The target was a DUF736 domain-containing protein from Hyphomicrobiales, possibly a single domain of the full protein. Its site comprised several strands, an exposed loop and an arginine-rich C-terminal tail, and the binder was an antibody Fv.

Target: MATIGSFTATDNGFTGTIKTLNLYIKAKIVRSQRTSKGAPDFRVLTGDVEIGVGWQRQALDREHAYISVKLDDPSFRAPIYATLAPAQGDDELQLIWSRTLRRQGR

Starting Fv: VH: EVQLVESGGGLVQPKGSLKLSCAASGFTLKDASMNWVRQAPGKGLEWVARILLNLGKTVTYYADSVKDRFTISRDDSQSMLYLQMNNLKTEDTAMYYCVRTKLGYWGQGTSVTVSS VL: DIQMTQSPASLSASVGETVTITCRASGNVGEFLAWFQQKQGKSPQLLVYNADTLLDGVPSRFSGSGSGTQYSLKINSLQPEDFGSYYCQHHDVEGDTFGGGTKLEIK

Structure prediction before any mutation:
Amino acid sequence: MATIGSFTATDNGFTGTIKTLNLYIKAKIVRSQRTSKGAPDFRVLTGDVEIGVGWQRQALDREHAYISVKLDDPSFRAPIYATLAPAQGDDELQLIWSRTLRRQGR
Amino acid sequence: EVQLVESGGGLVQPKGSLKLSCAASGFTLKDASMNWVRQAPGKGLEWVARILLNLGKTVTYYADSVKDRFTISRDDSQSMLYLQMNNLKTEDTAMYYCVRTKLGYWGQGTSVTVSS
Amino acid sequence: DIQMTQSPASLSASVGETVTITCRASGNVGEFLAWFQQKQGKSPQLLVYNADTLLDGVPSRFSGSGSGTQYSLKINSLQPEDFGSYYCQHHDVEGDTFGGGTKLEIK
């Protein structure tokens, strides 16, 4: 598992950076209204380009909600799956990548 | 050590109102995802409402069956969860449970009967 | 909304038998599936969360399995104290859905 981004809250979502070996971008995570039960709750944007989506989750083994993030763009070899969750410390959220995919409900 | 104790149930007439309380201890209420779940006599479980701290903001959600009639709230300083129930109907008759989402802690319930 | 169809609605079995209860979701619920036990006159108790993770203190004769839209709770070597009702639950941040329940009666 690796931290690949750092975000802070805004009125309508989050803003921050995504850093990997091949990716270094500013990104916004913007709330969107669910249109169906399985639809994403968030869009991930860099400039005007949508590079991913997110779903808000609440697991039974956690107190706090988190966001399951899928980054996918034609320039990527494969989707990037990560979790956006509060860090220790109050204002930062960390985007944490995992090589192992978790089961995704929809 | 987690304890949830519901109170405020009783007999109420249709279109009446009732406020349920849940005293919570053994955890910090303001950080928790908290629910009301009900069970009509001889029936299954039905989720009713949730309040949680969602990434820094307090958010509430409701089942369609109770939306606009029920209000979930909490008093973090007194560690109390509430359910305000307005415009009650006979189908609201149930045992009402206070439930912490994390690891499924349930209170013992408080009984509500809506009957003429 | 995700609907949860639980079967069978009731089940009779003898002590020592193995029973399986199933839960079918109207859409993919992934890891957000739990199982609860409710003994008569008592509050529900969590048995399994994340589809297949036993809560600490739950006997190992209980096991959860499944993925996507189909999930099962298996009880090996049924004991007298396992009598009661069982519910599956889909947990979503905006709300939960319970299955209709399975009443397990010991012969």

Numbering is sequential along each chain; antibody residues carry VH or VL, and all others are the target's. In the starting complex, CDR-H3 and the VL domain met the Gln58–His64 loop, CDR-H2 reached Phe14 and Ile67, and CDR-L1 lay beside the tail. All structures and outcomes were computed at the modelled interface, not measured. Each mutant was compared with the parent sequence, meaning the best design up to that point.

VH D31E was predicted to be tolerated, with no real change in score. This CDR-H1 residue rested against His64 as either aspartate or glutamate, so the extra methylene apparently offered nothing new. The edit was not kept.

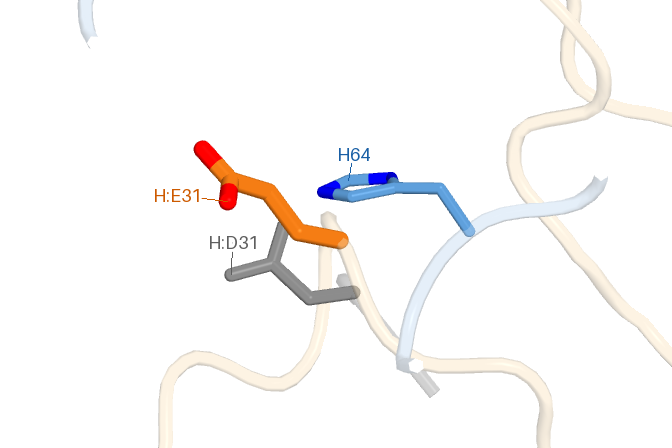
VH D31E beside His64, with the old side chain gray, the new one orange and target residues blue. These views use one predicted model apiece and draw its polar contacts as dashes; the text counts only contacts that most of the models share.

VH L55I + VL E31D + VL F32Q scored level with the parent sequence and was set aside. In CDR-H2, VH Ile55 kept the leucine's contact with Phe14 but exchanged Ile67 for Leu93. In CDR-L1, VL Asp31 formed a salt bridge with Arg102 and lay against Arg103, both of which the glutamate had only grazed. VL Gln32 retained the phenylalanine's contact with Arg57 and added a hydrogen bond to the Gln58 backbone. Gains and losses may have cancelled.

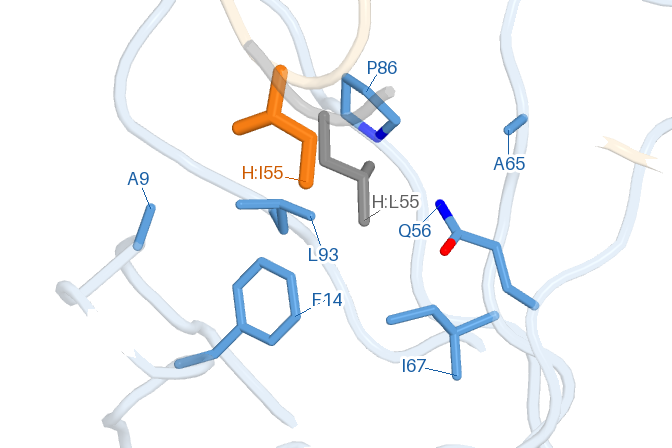
VH L55I among Phe14, Ile67, Leu93 and neighbouring target residues.

The framework edit VL Y49I was predicted to be neutral and was not retained. Isoleucine covered Leu60 and Asp61 as tyrosine had, suggesting that an aromatic ring was unnecessary. Elsewhere, VH Ser33 gained a hydrogen bond to Gln58 and VH Leu103 a contact with Asp61, without evident benefit.

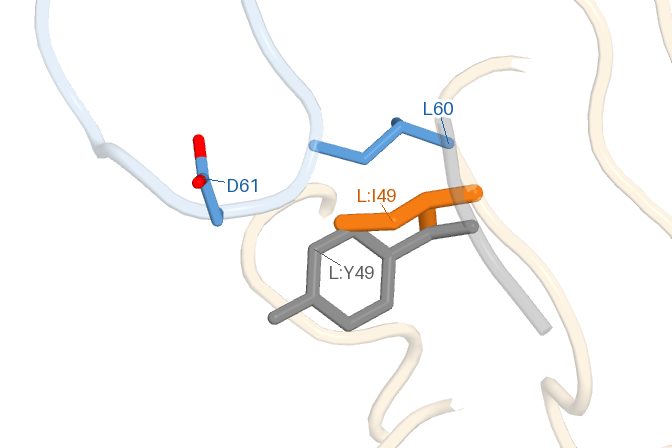
VL Y49I next to Leu60 and Asp61.

VH L55G + VH R100L + VL N50D gave a predicted loss and was rejected. Glycine gave up most of the hydrophobic contact of VH Leu55 with Phe14 and Ile67, while leucine in CDR-H3 removed the salt bridge from VH Arg100 to Glu63. VL Asp50 paired with Arg102, which the asparagine had not reached, but brought negative charge close to Asp61. VL His91 also stopped packing against Gln58. Any of the edits could have contributed.

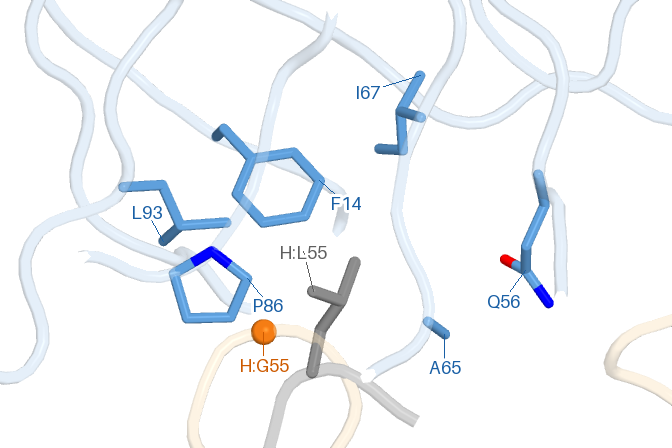
VH L55G with Phe14, Ile67 and nearby target residues.

VL E31D alone was predicted to bind more tightly and became the parent sequence. Where glutamate had only skimmed Tyr66, Arg102 and Arg103, aspartate lay against both arginines and formed salt bridges with them. It also hydrogen-bonded to the Arg103 backbone through its side chain and main chain. The shorter acid probably let CDR-L1 sit closer to the basic tail. Its companion edits in the earlier triple mutant may have masked this benefit.

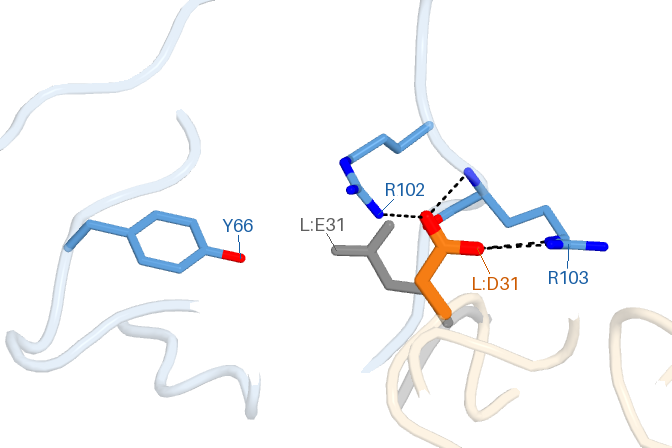
VL E31D with Tyr66, Arg102 and Arg103.

VH G56L + VH K57E + VL G95S scored above the parent sequence, and all three edits were carried forward. None of the original residues had made a stable contact. VH Leu56 now lay on Ala9 and Phe14, while VH Glu57 and VL Ser95 remained unengaged in this model. Neighbouring VH Leu55 additionally reached Ala65 and Tyr66, and VH Ser33 gained a hydrogen bond to Gln58 as VH Asn54 lost one to Gln56. Wider hydrophobic coverage was a plausible cause, although no edit was tested alone.

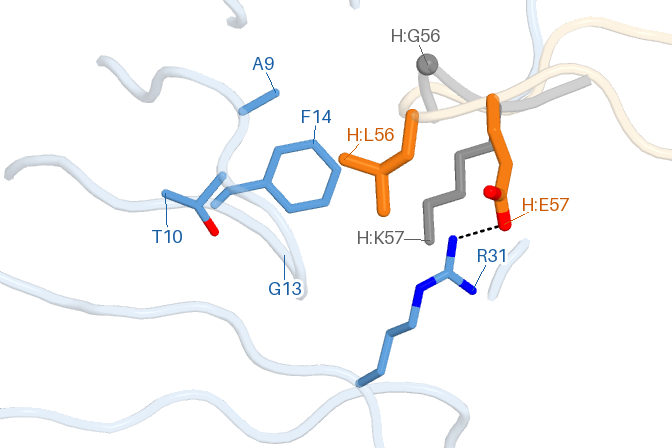
VH G56L + VH K57E near Ala9, Phe14 and Arg31, with the old binder laid onto the new pose.

VH D31N left the score essentially unchanged and was not adopted. Packing against His64 gave way to a hydrogen bond from the residue's own backbone, which requires no negative charge. VL Leu46 came into contact with Leu60, and the bond between VH Ser33 and Gln58 disappeared, at no net cost.

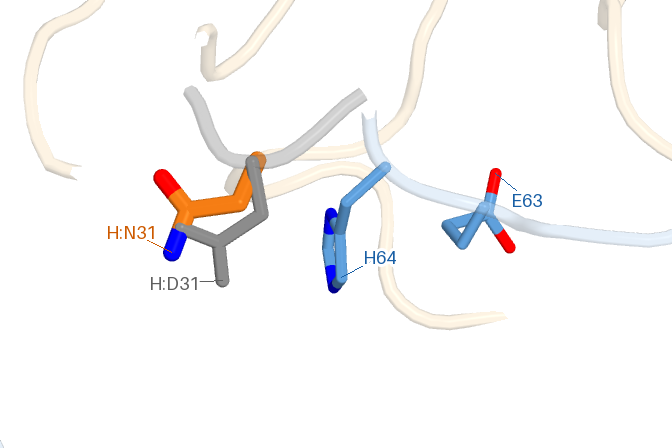
VH D31N beside Glu63 and His64.

VH T28P + VH G104S + VL F32G produced a predicted gain and became the parent sequence. VH residue 28 had no lasting contact before or after, VH Ser104 only brushed Leu60, and VL Gly32 surrendered the phenylalanine's packing against Arg57. These contacts did not explain the gain. Proline and serine may have restrained their loops, or removing the ring may have let CDR-L1 settle differently.

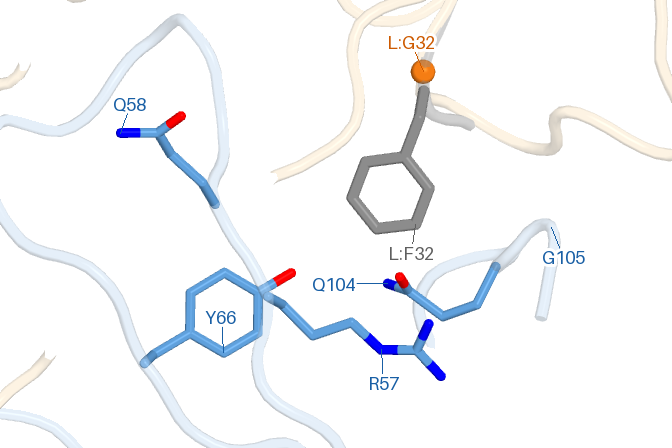
VL F32G with Arg57, Gln58 and surrounding target residues.

VH L103Y + VH S104P + VL D92L was inferior by the score and was dropped. VH Tyr103 preserved the leucine's main-chain hydrogen bond with Leu60 and its contact with Asp61, and added packing on Leu60. VH Pro104 stayed as peripheral as the serine. VL Leu92 lay against Arg106, which the aspartate had only grazed, and VL Glu94 gained a salt bridge to that arginine. However, VL Asp31 lost its salt bridge with Arg103, and the hydrogen bond from VL His91 moved from the side chain of Gln58 to its backbone. These indirect changes may have outweighed the new contacts.

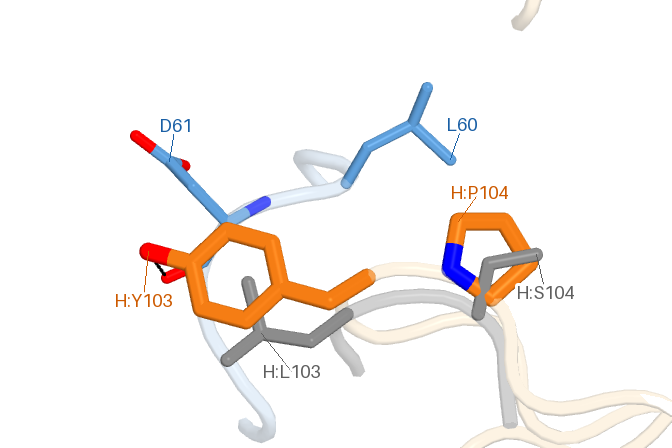
VH L103Y + VH S104P against Leu60 and Asp61.

VH S33R + VH T101D + VL E94Q was predicted to be severely damaging and was discarded. VH Arg33 traded the serine's hydrogen bond to Gln58 for packing on that residue and bonds to the backbone of Ala59, Arg62 and Glu63. VH Asp101 hydrogen-bonded to Gln58, against which the threonine had rested, and touched Leu60. VL Gln94 lost the glutamate's salt bridge with Arg34, along with its unfavourable proximity to Asp41, and VL Asp31 lost its packing and salt bridge with Arg103. The new bonds may not have repaid the lost ion pairs or the cost of enclosing charges against the loop.

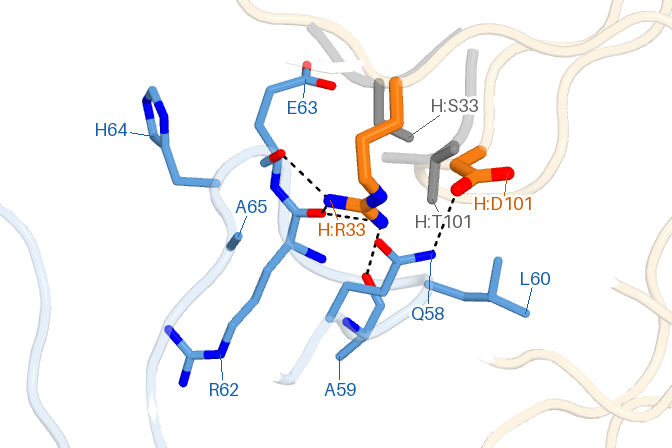
VH S33R + VH T101D along the target loop from Gln58 to Ala65.

VH N54Q + VL V29Q + VL H91S scored far below the parent sequence and was rejected. The complex could not be placed with confidence, so new contacts could not be assigned. VH Asn54 and VL Val29 had been marginal to the interface, whereas VL His91 in CDR-L3 had hydrogen-bonded to Gln58 and packed against Gln58 and Leu60. Loss of the histidine was the likeliest cause, but remained unproven.

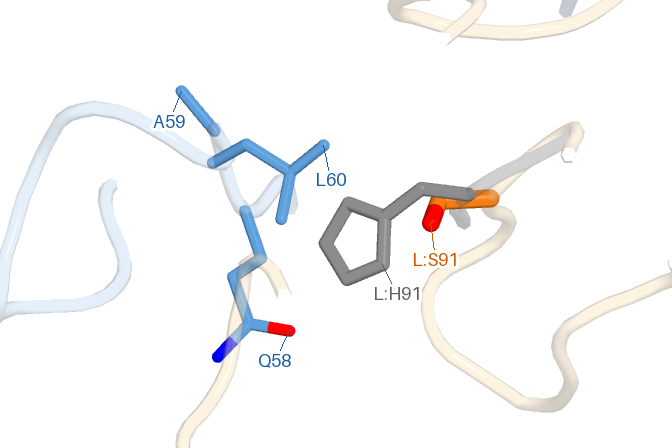
VL H91S near Gln58, Ala59 and Leu60, with the mutant laid onto the earlier design's pose.

VH D31N, now made in the updated parent sequence, was again predicted to be neutral and was not kept. Asparagine rested against His64 just as aspartate had. VH Leu55 lost a contact with Leu93, and VH Glu57 lost a salt bridge with Arg31 that was present in this parent, yet the score hardly moved.

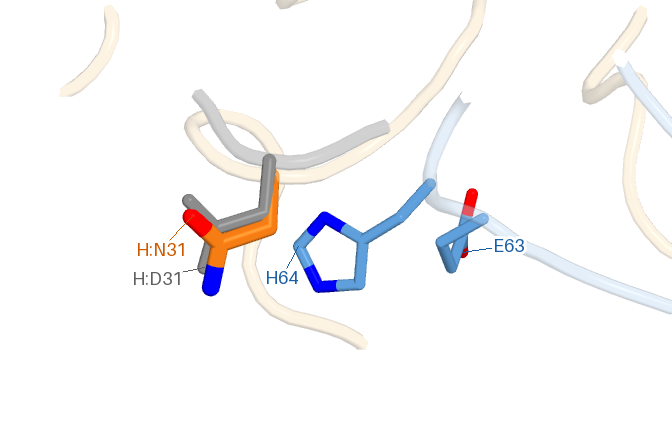
VH D31N with Glu63 and His64.

VL G30R was predicted to bind more weakly and was not retained. The glycine had lain lightly alongside Arg103, Gln104 and Gly105. Arginine placed a positive charge near Arg57, and adjacent VL Asp31 no longer packed against Arg103. Charge repulsion and added bulk were both reasonable explanations.

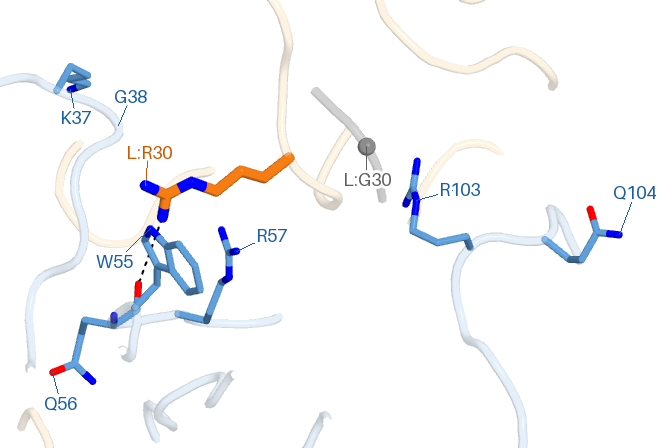
VL G30R near Arg57, Arg103 and Gln104.

A large predicted loss followed VH A32Y + VH L52F + VH N54S, and the parent sequence stood. VH Tyr32 packed against Glu63 in place of the alanine's backbone hydrogen bond. VH Phe52 and VH Ser54, replacing residues with only glancing contacts, engaged Gln58 and Gln56, respectively. The pose shifted, however, and Glu63 lost both its salt bridge with VH Arg100 and its contact with VH Lys102. VH Asp31 left His64 and approached the like-charged Glu63, while the backbone at VH positions 31 and 33 bonded to Gln58. The aromatic rings may have been too bulky for the original arrangement.

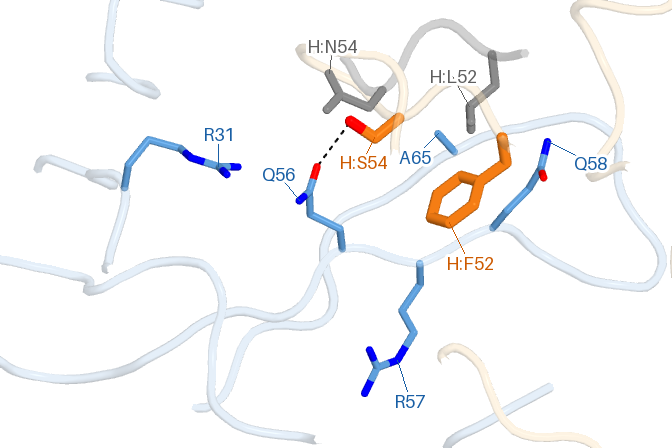
VH N54S + VH L52F with Gln56, Gln58 and neighbouring target residues.

VH D31E + VH L52T + VL E94D was markedly inferior by the score and was set aside. VH Glu31 retained only a faint contact with His64, VH Thr52 was as marginal as the leucine, and the shorter VL Asp94 no longer reached Arg34. VH Ser33 exchanged its hydrogen bond to Gln58 for a backbone bond to Glu63, and VH Leu55 lost Ala65 and Pro86. New contacts from VH Asn54 to Gln56 and VH Leu56 to Asp91 did not compensate. Because VH D31E had been neutral in the starting design, the other edits were the likelier causes.

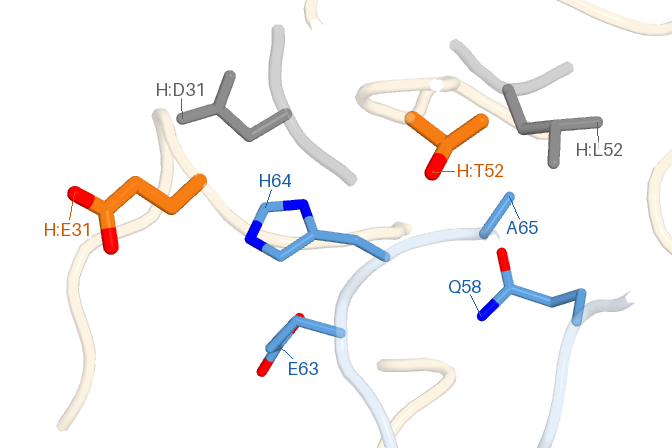
VH D31E + VH L52T with Gln58, Glu63, His64 and Ala65.

VH L52E + VL D31S + VL N50Q was predicted to bind much more weakly and was discarded. VL Ser31 lost the aspartate's salt bridge, packing and main-chain bond with Arg103, and merely grazed Arg106. VH Glu52 put an unpaired charge near Gln58, where the leucine had made light contact, and Gln58 lost its hydrogen bonds with both VH Ser33 and VL His91. VL Gln50 gained a hydrogen bond to Asp61, which the asparagine had only approached. Disruption at both the tail and the loop probably contributed.

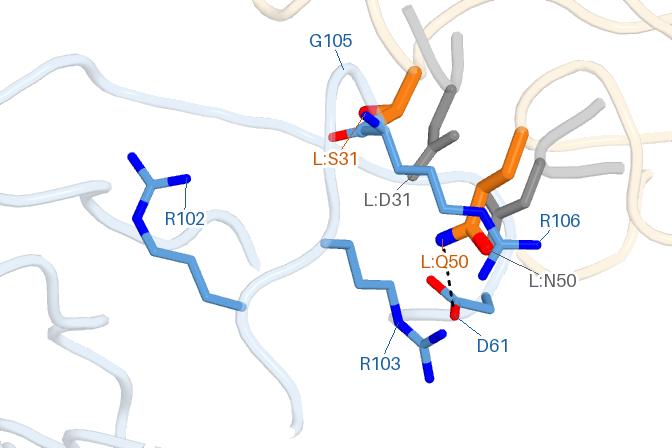
VL D31S + VL N50Q with Asp61, Arg103 and nearby tail residues.

VH S33G was predicted to be strongly damaging, leaving the parent sequence in place. Removing the hydroxyl abolished the hydrogen bond to Gln58. VL His91 also lost its bond to Gln58 and VH Leu103 its contact with Asp61, although VL Asn50 gained bonds to Asp61 and Arg103. The serine's bond had come and gone in earlier mutants with little effect, so the penalty probably reflected a wider loosening around the loop, perhaps aided by glycine's flexibility.

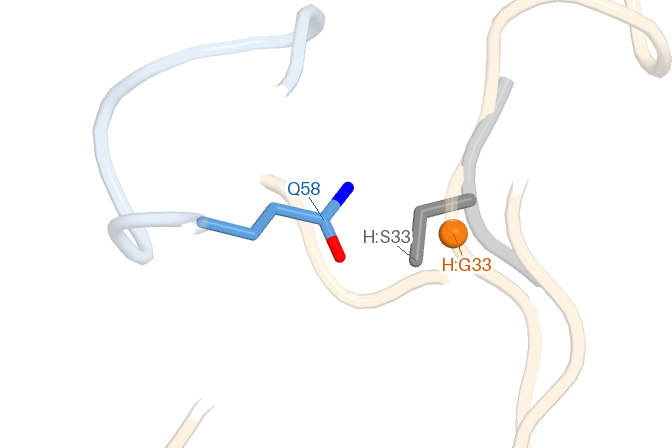
VH S33G beside Gln58.

The best design combined VH T28P + G56L + K57E + G104S with VL E31D + F32G + G95S. It scored far above the starting Fv, and its interface was predicted with confidence.

Final Fv: VH: EVQLVESGGGLVQPKGSLKLSCAASGFPLKDASMNWVRQAPGKGLEWVARILLNLLETVTYYADSVKDRFTISRDDSQSMLYLQMNNLKTEDTAMYYCVRTKLSYWGQGTSVTVSS VL: DIQMTQSPASLSASVGETVTITCRASGNVGDGLAWFQQKQGKSPQLLVYNADTLLDGVPSRFSGSGSGTQYSLKINSLQPEDFGSYYCQHHDVESDTFGGGTKLEIK

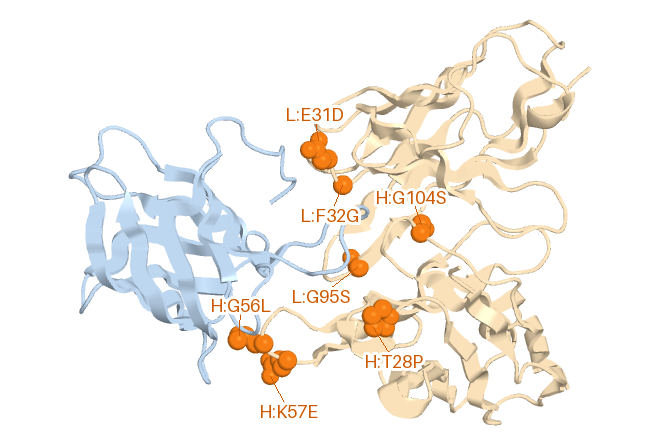
The final complex, with the target pale blue, the binder pale orange and side chains that differ from the start shown as orange spheres.

Overall, the predictions favoured a binder that held the Gln58–His64 loop from both chains. Gln58 was met by small, polar VH Ser33, supported by a single-edit comparison, together with VH Thr101 and VL His91. Basic VH Arg100 paired with Glu63, VH Lys102 lay along Asp61–Glu63, and VH Leu103 bonded to the Leu60 backbone. On either side, the predictions favoured aliphatic side chains at VH positions 55 and 56 over the Phe14 patch, and acids of suitable length at the arginines: aspartate at VL position 31 for Arg103 and, on less direct evidence, glutamate at VL position 94 for Arg34.

VH position 31 accepted aspartate, glutamate or asparagine, and VL position 49 accepted isoleucine. The predictions disfavoured arginine at VL position 30 and glycine at VH position 33. They also disfavoured combinations that added bulk or charge around Gln58, replaced VH Leu52 or VL His91, or broke the salt bridges to Glu63, Arg103 or Arg34, even when new contacts formed elsewhere.